Designing a minibinder against an ANTAR domain-containing protein

A glycine sits partway along one helix of this target, an ANTAR domain-containing protein from Streptomyces. Having no side chain, it leaves a shallow dip among its bulkier neighbours.

Target sequence: MSTDANTSATSMSATSTSAPAAGENEAVAELQGEVEQLRQAVWAHATVDQAIGVIVALGRLSPEAAWDVIRNASMHTNTKLRDVAQQIITFATTGDVPKEFRREIKRQMQREQESAARTTAEQ

Starting binder, 90 residues: DDDDDDDVDFLDFFFDEGEIIKHIKKVAAEREKNHREKIRPIEEKIEKVKDKNPEIVQLLQEKISLHTQQFLNFFKILLLVEKKIKKKKN

Computed backbone of the complex, before any changes:
Amino acid sequence: MSTDANTSATSMSATSTSAPAAGENEAVAELQGEVEQLRQAVWAHATVDQAIGVIVALGRLSPEAAWDVIRNASMHTNTKLRDVAQQIITFATTGDVPKEFRREIKRQMQREQESAARTTAEQ
Amino acid sequence: DDDDDDDVDFLDFFFDEGEIIKHIKKVAAEREKNHREKIRPIEEKIEKVKDKNPEIVQLLQEKISLHTQQFLNFFKILLLVEKKIKKKKN
Repeated sequence: MSTDANTSATSMSATSTSAPAAGENEAVAELQGEVEQLRQAVWAHATVDQAIGVIVALGRLSPEAAWDVIRNASMHTNTKLRDVAQQIITFATTGDVPKEFRREIKRQMQREQESAARTTAEQ
Repeated sequence: DDDDDDDVDFLDFFFDEGEIIKHIKKVAAEREKNHREKIRPIEEKIEKVKDKNPEIVQLLQEKISLHTQQFLNFFKILLLVEKKIKKKKN
């Protein structure tokens, strides 16, 4: 009952949605900003997310370990994350990627596989 | 045991294709569950405001769409890899 009395005058939804001026525009603008930030993040990470899926499958790794494979390969070769990820996707789809890239990904996957096996044995 | 093995097909890294497919399905199921748990609270918020706040509803629906796109990017590539593995077994 008291909650209903609050909504009779000042409920956040009533003010946020219908006001033509400041209050409603501010709430909508904040959510619009959240959506735009999410859109940019989804776009920026789309290639990396796909590459993580490839490494999960190829290395039988968790998504977190697959991310480490990609990140470590990027750092070790001074190659942008997105470019490493794109090469992983290209390899999975066409197979046409440089020899040194295949060697580097194999090394990083082996490191993560060995780390996972060590952790399981220590449990 | 030679560097020449580095020139082989990416899928030749695997010795047990059945275990790989099982792993793909396990990870896909976990990601689908996590996606549903992420979306559910947004859907509940939409139901609370859908008759009062059409612009907010539209923005929340876009948020769901973006989270779903992110999930589908990961899921789509897992399915492509699974298909390629099954094709190679033939």

The binder meets the target with an N-terminal loop and two helices. Every structure and outcome here reflects a prediction model's view of the interface, with nothing measured in a lab. Each design is compared with the parent sequence, the best so far, which at first is the starting binder. Replacements always refer to the binder.

What does F14M+E19D+L59R do? Result: the design ranks about the same, and the parent sequence stays. M14 keeps the loop's contact with target L58, and D19 forms a salt bridge to target R60, which E19 only grazed. In the second helix, R59 still meets target L31 and Q32 but loses V35. Gains and losses may cancel.

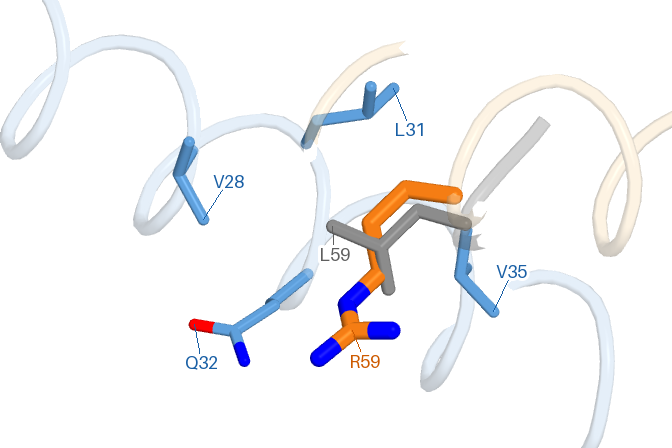
L59R beside target V28, L31, Q32 and V35, with the old side chain gray, the new one orange and the target's residues blue. Throughout, dashed lines are the polar contacts of just the one model drawn; some don't hold up in repeat predictions, and the text doesn't count them.

How does F10V fare? Result: the modelled interaction gets stronger, and this becomes the parent sequence. In the loop, F10 lay against target L58 and F91. V10 keeps both and adds A92, so a compact, branched side chain seems to fit this hydrophobic patch better than a ring. Binder D5 also gains a salt bridge to target K106.

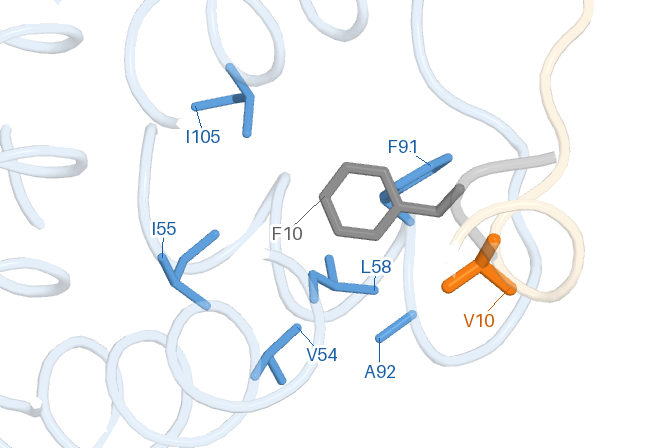
F10V with target L58, F91 and A92.

What comes of D7A+Q70K? Result: the design ranks higher, and both replacements carry forward. In the second helix, K70 keeps glutamine's contact with target V42 and adds a salt bridge to D49. Lysine suits such a spot, with a hydrocarbon stem for the valine and a charged tip for the acid. A7 gives up a faint contact with target R102, and binder D6 loses its backbone hydrogen bond there. The new bridge is a plausible cause, though the pair is tested together.

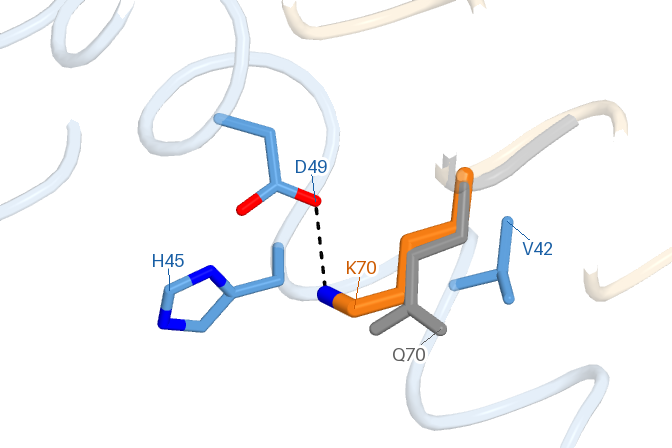
Q70K with target V42, H45 and D49.

What happens with F13Y+F14I+E62Y? Result: the modelled interaction gets weaker, so the parent sequence stays. F13 touched target L58, F91, K106 and M109, whereas the more polar Y13 keeps only K106. I14 holds target L58 but loses A57, and Y62, lacking a negative charge, gives up the salt bridge to target R39. Any of these losses could contribute.

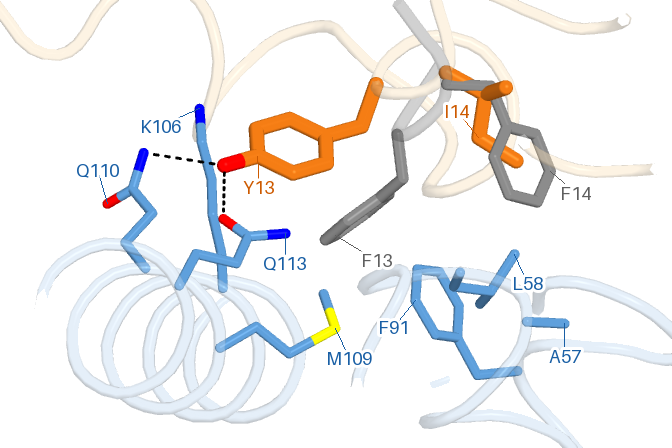
F13Y+F14I with target A57, L58, F91, K106 and M109.

And H23Q+V27Y, both in the first helix? Result: this design ranks lower and is set aside. H23 rested against target V56, R60 and L61 and hydrogen-bonded to the L61 backbone. Q23 meets only A57 and R60, without that bond. Y27 adds target G53 to valine's contacts with V56 and P63, but binder F13, F14 and I20 each lose a contact. The missing bond or crowding by the tyrosine may be responsible.

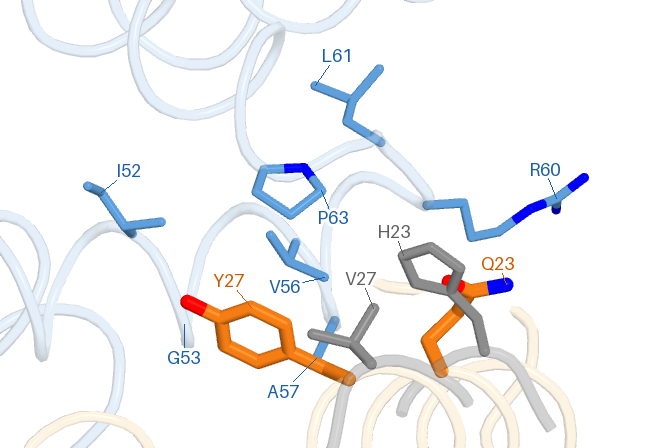
H23Q+V27Y with target G53, V56, R60, L61 and P63.

Where does I20S+N53S+I77Y land? Result: it ranks higher and becomes the parent sequence. S20 still touches target R60, and S53, in a loop, stays at the fringe near target E24. In the second helix, Y77 keeps target Q50 and I89 while trading V54 for T93, and nearby binder N73 gains a hydrogen bond to Q50. A ring with a hydroxyl plausibly suits this partly polar surface, but no replacement here can be credited alone.

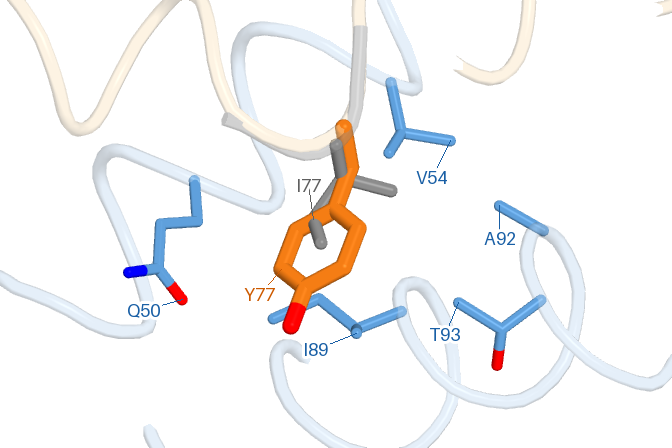
I77Y with target Q50, V54, I89 and T93.

What does N73F do? Result: the ranking holds about level, and the parent sequence is kept. N73 touched target A46 and hydrogen-bonded to Q50. F73 still touches both and reaches V42 and W43, but cannot form the bond. Wider hydrophobic coverage seems to roughly repay the lost polar contact.

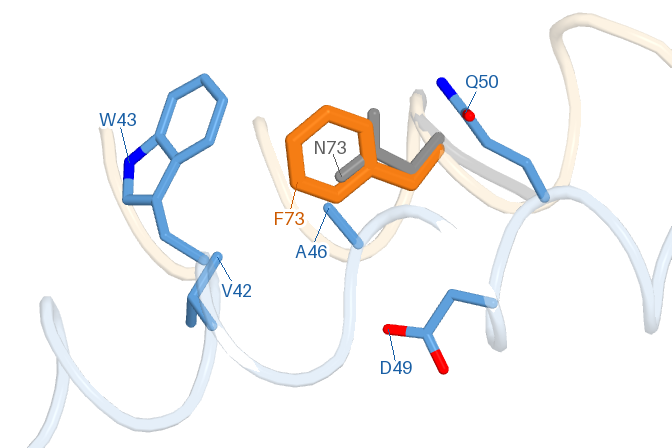
N73F with target V42, W43, A46 and Q50.

How about D5A+V81I? Result: the modelled interaction is essentially unchanged, and neither replacement is kept. Position 5 has no lasting contact in this parent sequence or afterwards. In the second helix, V81 met target A57, and the longer I81 adds V54 and L58, while binder K84 loses its hydrogen bond to the target T93 backbone. Filling more space brings no net gain here.

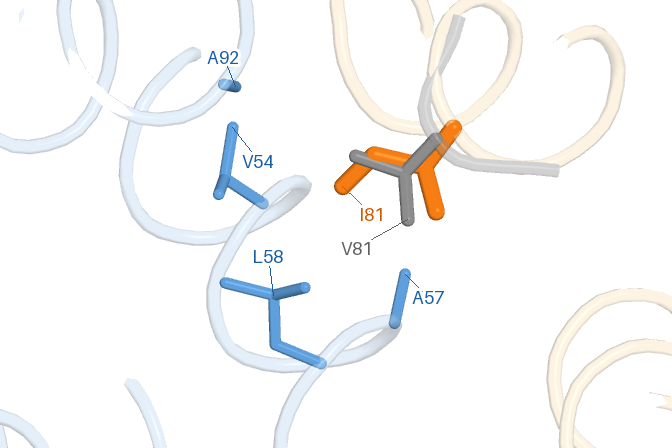
V81I with target V54, A57 and L58.

What follows from D6A+H23Y+N73F? Result: it ranks alongside the parent sequence, which stays. Y23 loses target V56 but keeps the hydrogen bond to the L61 backbone and adds one to that of S62. F73 again swaps its bond to target Q50 for wider coverage, and the previously free position 6 only brushes the target. Tyrosine appears able to fill histidine's role as a ring that donates a hydrogen bond.

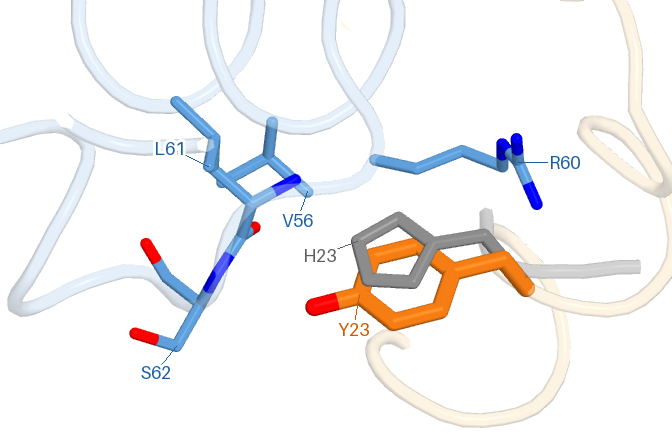
H23Y with target V56, R60, L61 and S62.

What about D6G+D9E in the loop? Result: there is no real change in rank, and the pair is dropped. D9 only skimmed target F91, whereas the longer E9 lies against F91 and R102 and forms a salt bridge with the arginine. G6 comes just within reach of the target. A bridge from a flexible loop may be worth little, since water competes for both charges.

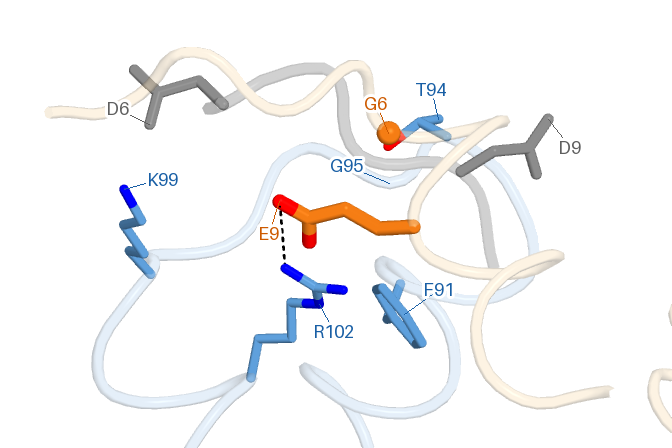
D6G+D9E with target F91, G95 and R102.

How does D9E+D12S+N73F compare? Result: the modelled interaction stays much the same, as does the parent sequence. This time E9 only grazes target F91 and binder D3 pairs with R102 instead, suggesting that the acidic loop has no fixed arrangement. S12 brushes target K106, where D12 had no lasting partner. F73 repeats its trade of a hydrogen bond for target V42 and W43.

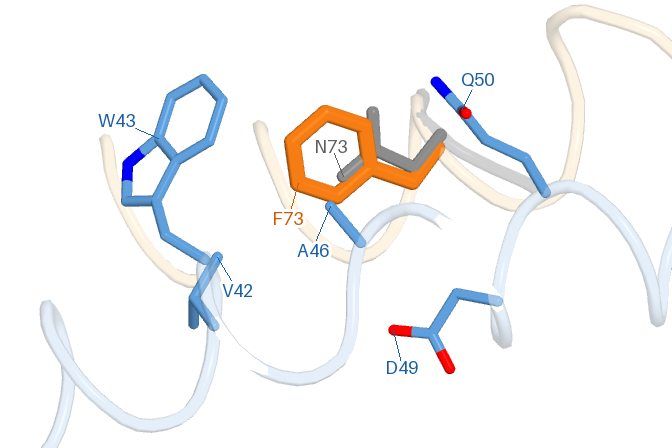
N73F with target V42, W43, A46 and Q50.

What is the effect of I24V+L78K+K84N? Result: the design ranks lower and is discarded. V24 keeps the contact with target A57. L78 covered target G53 and V56, but K78 finds no lasting partner, perhaps because a charge is unwelcome on that nonpolar surface. The shorter N84 loses lysine's hydrogen bonds to the backbone of target A92 and T93. The blame cannot be divided from this design alone.

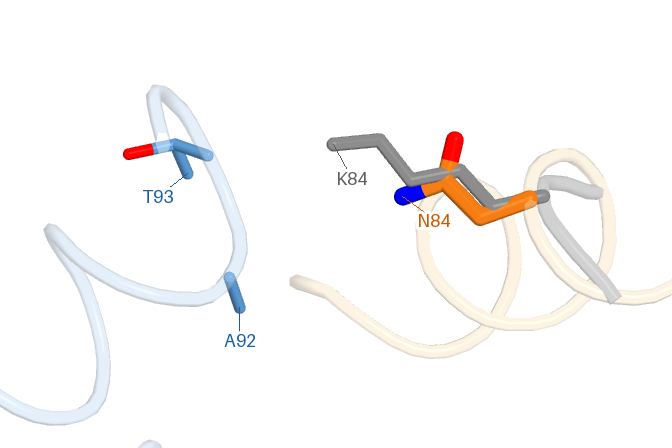
K84N with target A92 and T93.

Where does D6W+H23Y+F74I fall? Result: the modelled interaction gets weaker, and the parent sequence stands. W6, like D6, has no settled contact, and Y23 keeps histidine's contacts while adding the bond to target S62. In the second helix, F74 covered target I52, G53 and V56, but I74 meets only D49. Since H23Y was tolerated earlier, suspicion falls on F74I, which removes a flat ring from the dip at the glycine.

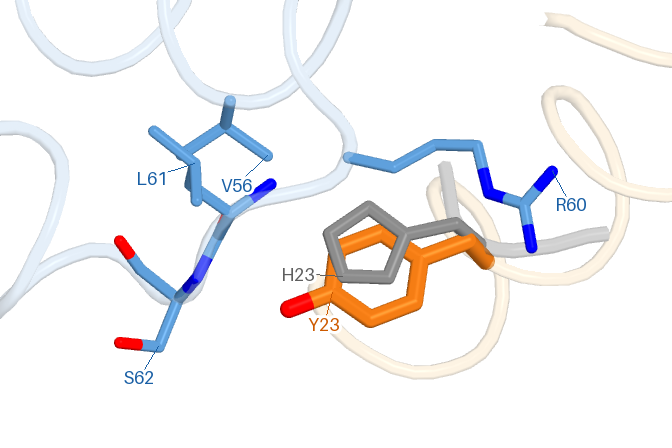
H23Y with target V56, R60, L61 and S62.

What does K70L do? Result: it ranks lower, so lysine stays. L70 still touches target V42 but cannot form the salt bridge to D49. Glutamine also met V42 without that bridge, so both comparisons suggest that the positive charge matters here.

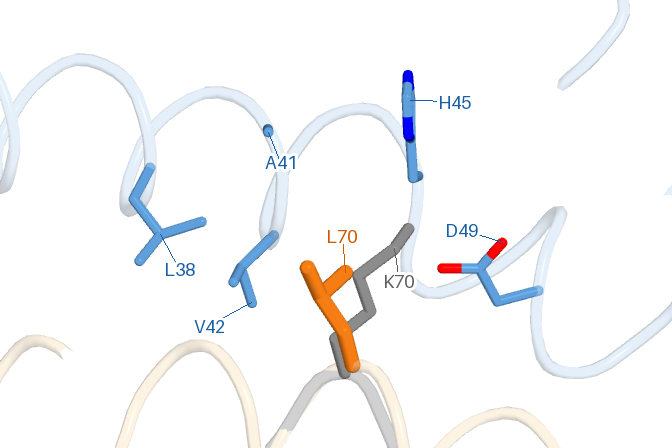
K70L with target V42, H45 and D49.

What comes of R31I+N73D? Result: the ranking hardly moves, and neither replacement carries forward. Position 31, in the first helix, only skims target P63 with either side chain. D73 keeps asparagine's contact with target A46 and its hydrogen bond to Q50, but sets a negative charge near D49. Binder K70, also beside D49, may soften the repulsion.

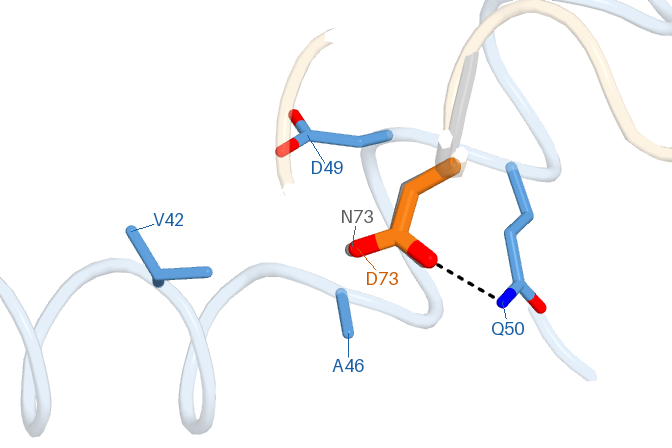
N73D with target A46, D49 and Q50.

How does F74H fare? Result: the modelled interaction gets weaker, and phenylalanine is retained. H74 keeps target I52 but leaves G53 and V56 for D49. Isoleucine shifted toward D49 too, so neither a polar ring nor a branched hydrophobic side chain seems to replace phenylalanine's broad nonpolar face.

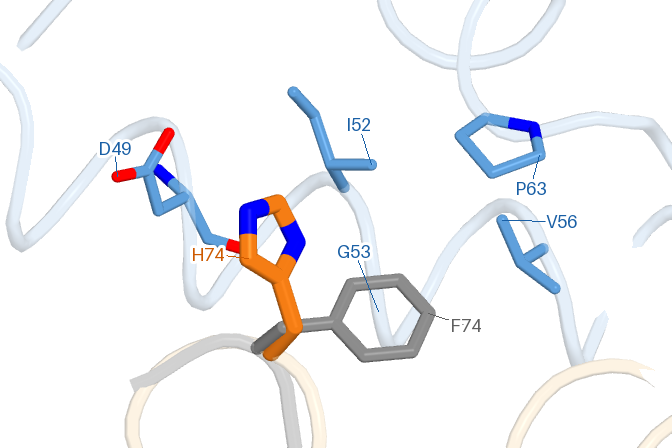
F74H with target D49, I52, G53 and V56.

What happens with K76G+K84I? Result: the design ranks about level with the parent sequence, which is kept. G76 gives up the contact with target Q50, and I84 loses the hydrogen bonds to the backbone of target A92 and T93. Elsewhere, binder V8 gains a backbone hydrogen bond to target R102, and binder L78 reaches A57. The lysines' contacts look dispensable, which makes L78K the likelier culprit in I24V+L78K+K84N.

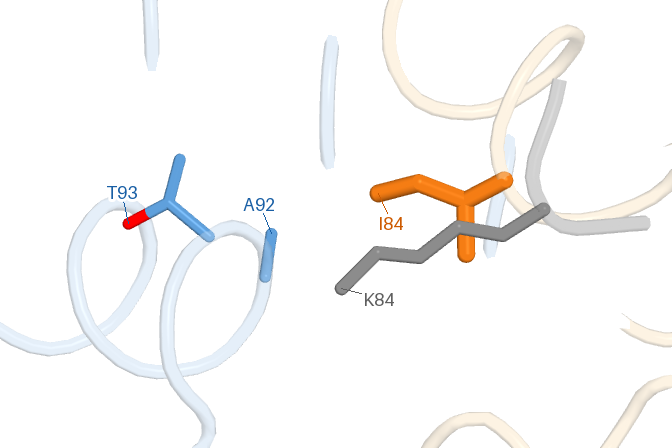
K84I with target A92 and T93.

The best design overall carries D7A+F10V+I20S+N53S+Q70K+I77Y. It ranks far higher than the starting binder, and its interface is predicted with confidence.

Final sequence: DDDDDDAVDVLDFFFDEGESIKHIKKVAAEREKNHREKIRPIEEKIEKVKDKSPEIVQLLQEKISLHTQKFLNFFKYLLLVEKKIKKKKN

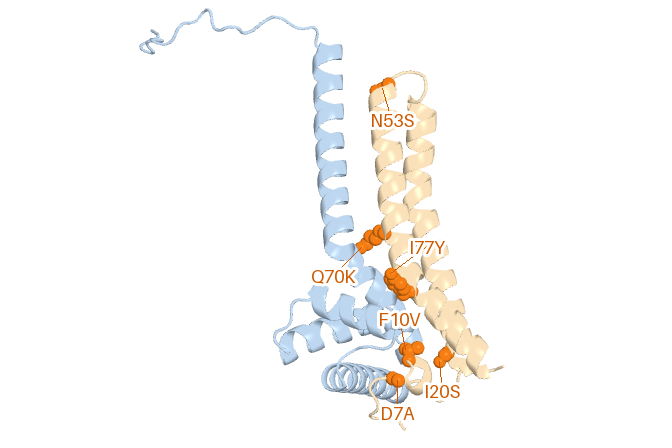
The whole final complex, with the target pale blue, the binder pale orange and side chains that differ from the start as orange spheres.

What does this target want from a binder? The predictions favor nonpolar cover around target G53, with phenylalanine at binder position 74 and probably leucine at 78. They favor lysine at 70, spanning target V42 and D49, and a small hydrophobic residue at 10, against target L58, F91 and A92. With less certainty, since these were changed only in groups, they favor phenylalanine at 13, tyrosine at 77, and histidine or tyrosine at 23 to bond with the target L61 backbone. Binder L59, L60 and L66 line the target's helix from L31 to R39, with E62 and K63 pairing with target R39 and E34, though this stretch is little tested and arginine at 59 appears tolerated.

The predictions disfavor histidine or isoleucine at 74, an uncharged residue at 70 and, probably, a charge at 78. Positions 73, 76 and 84 and the acidic start of the loop look permissive, and extra contacts from 9, 73 or 81 bring no predicted gain in the designs tried.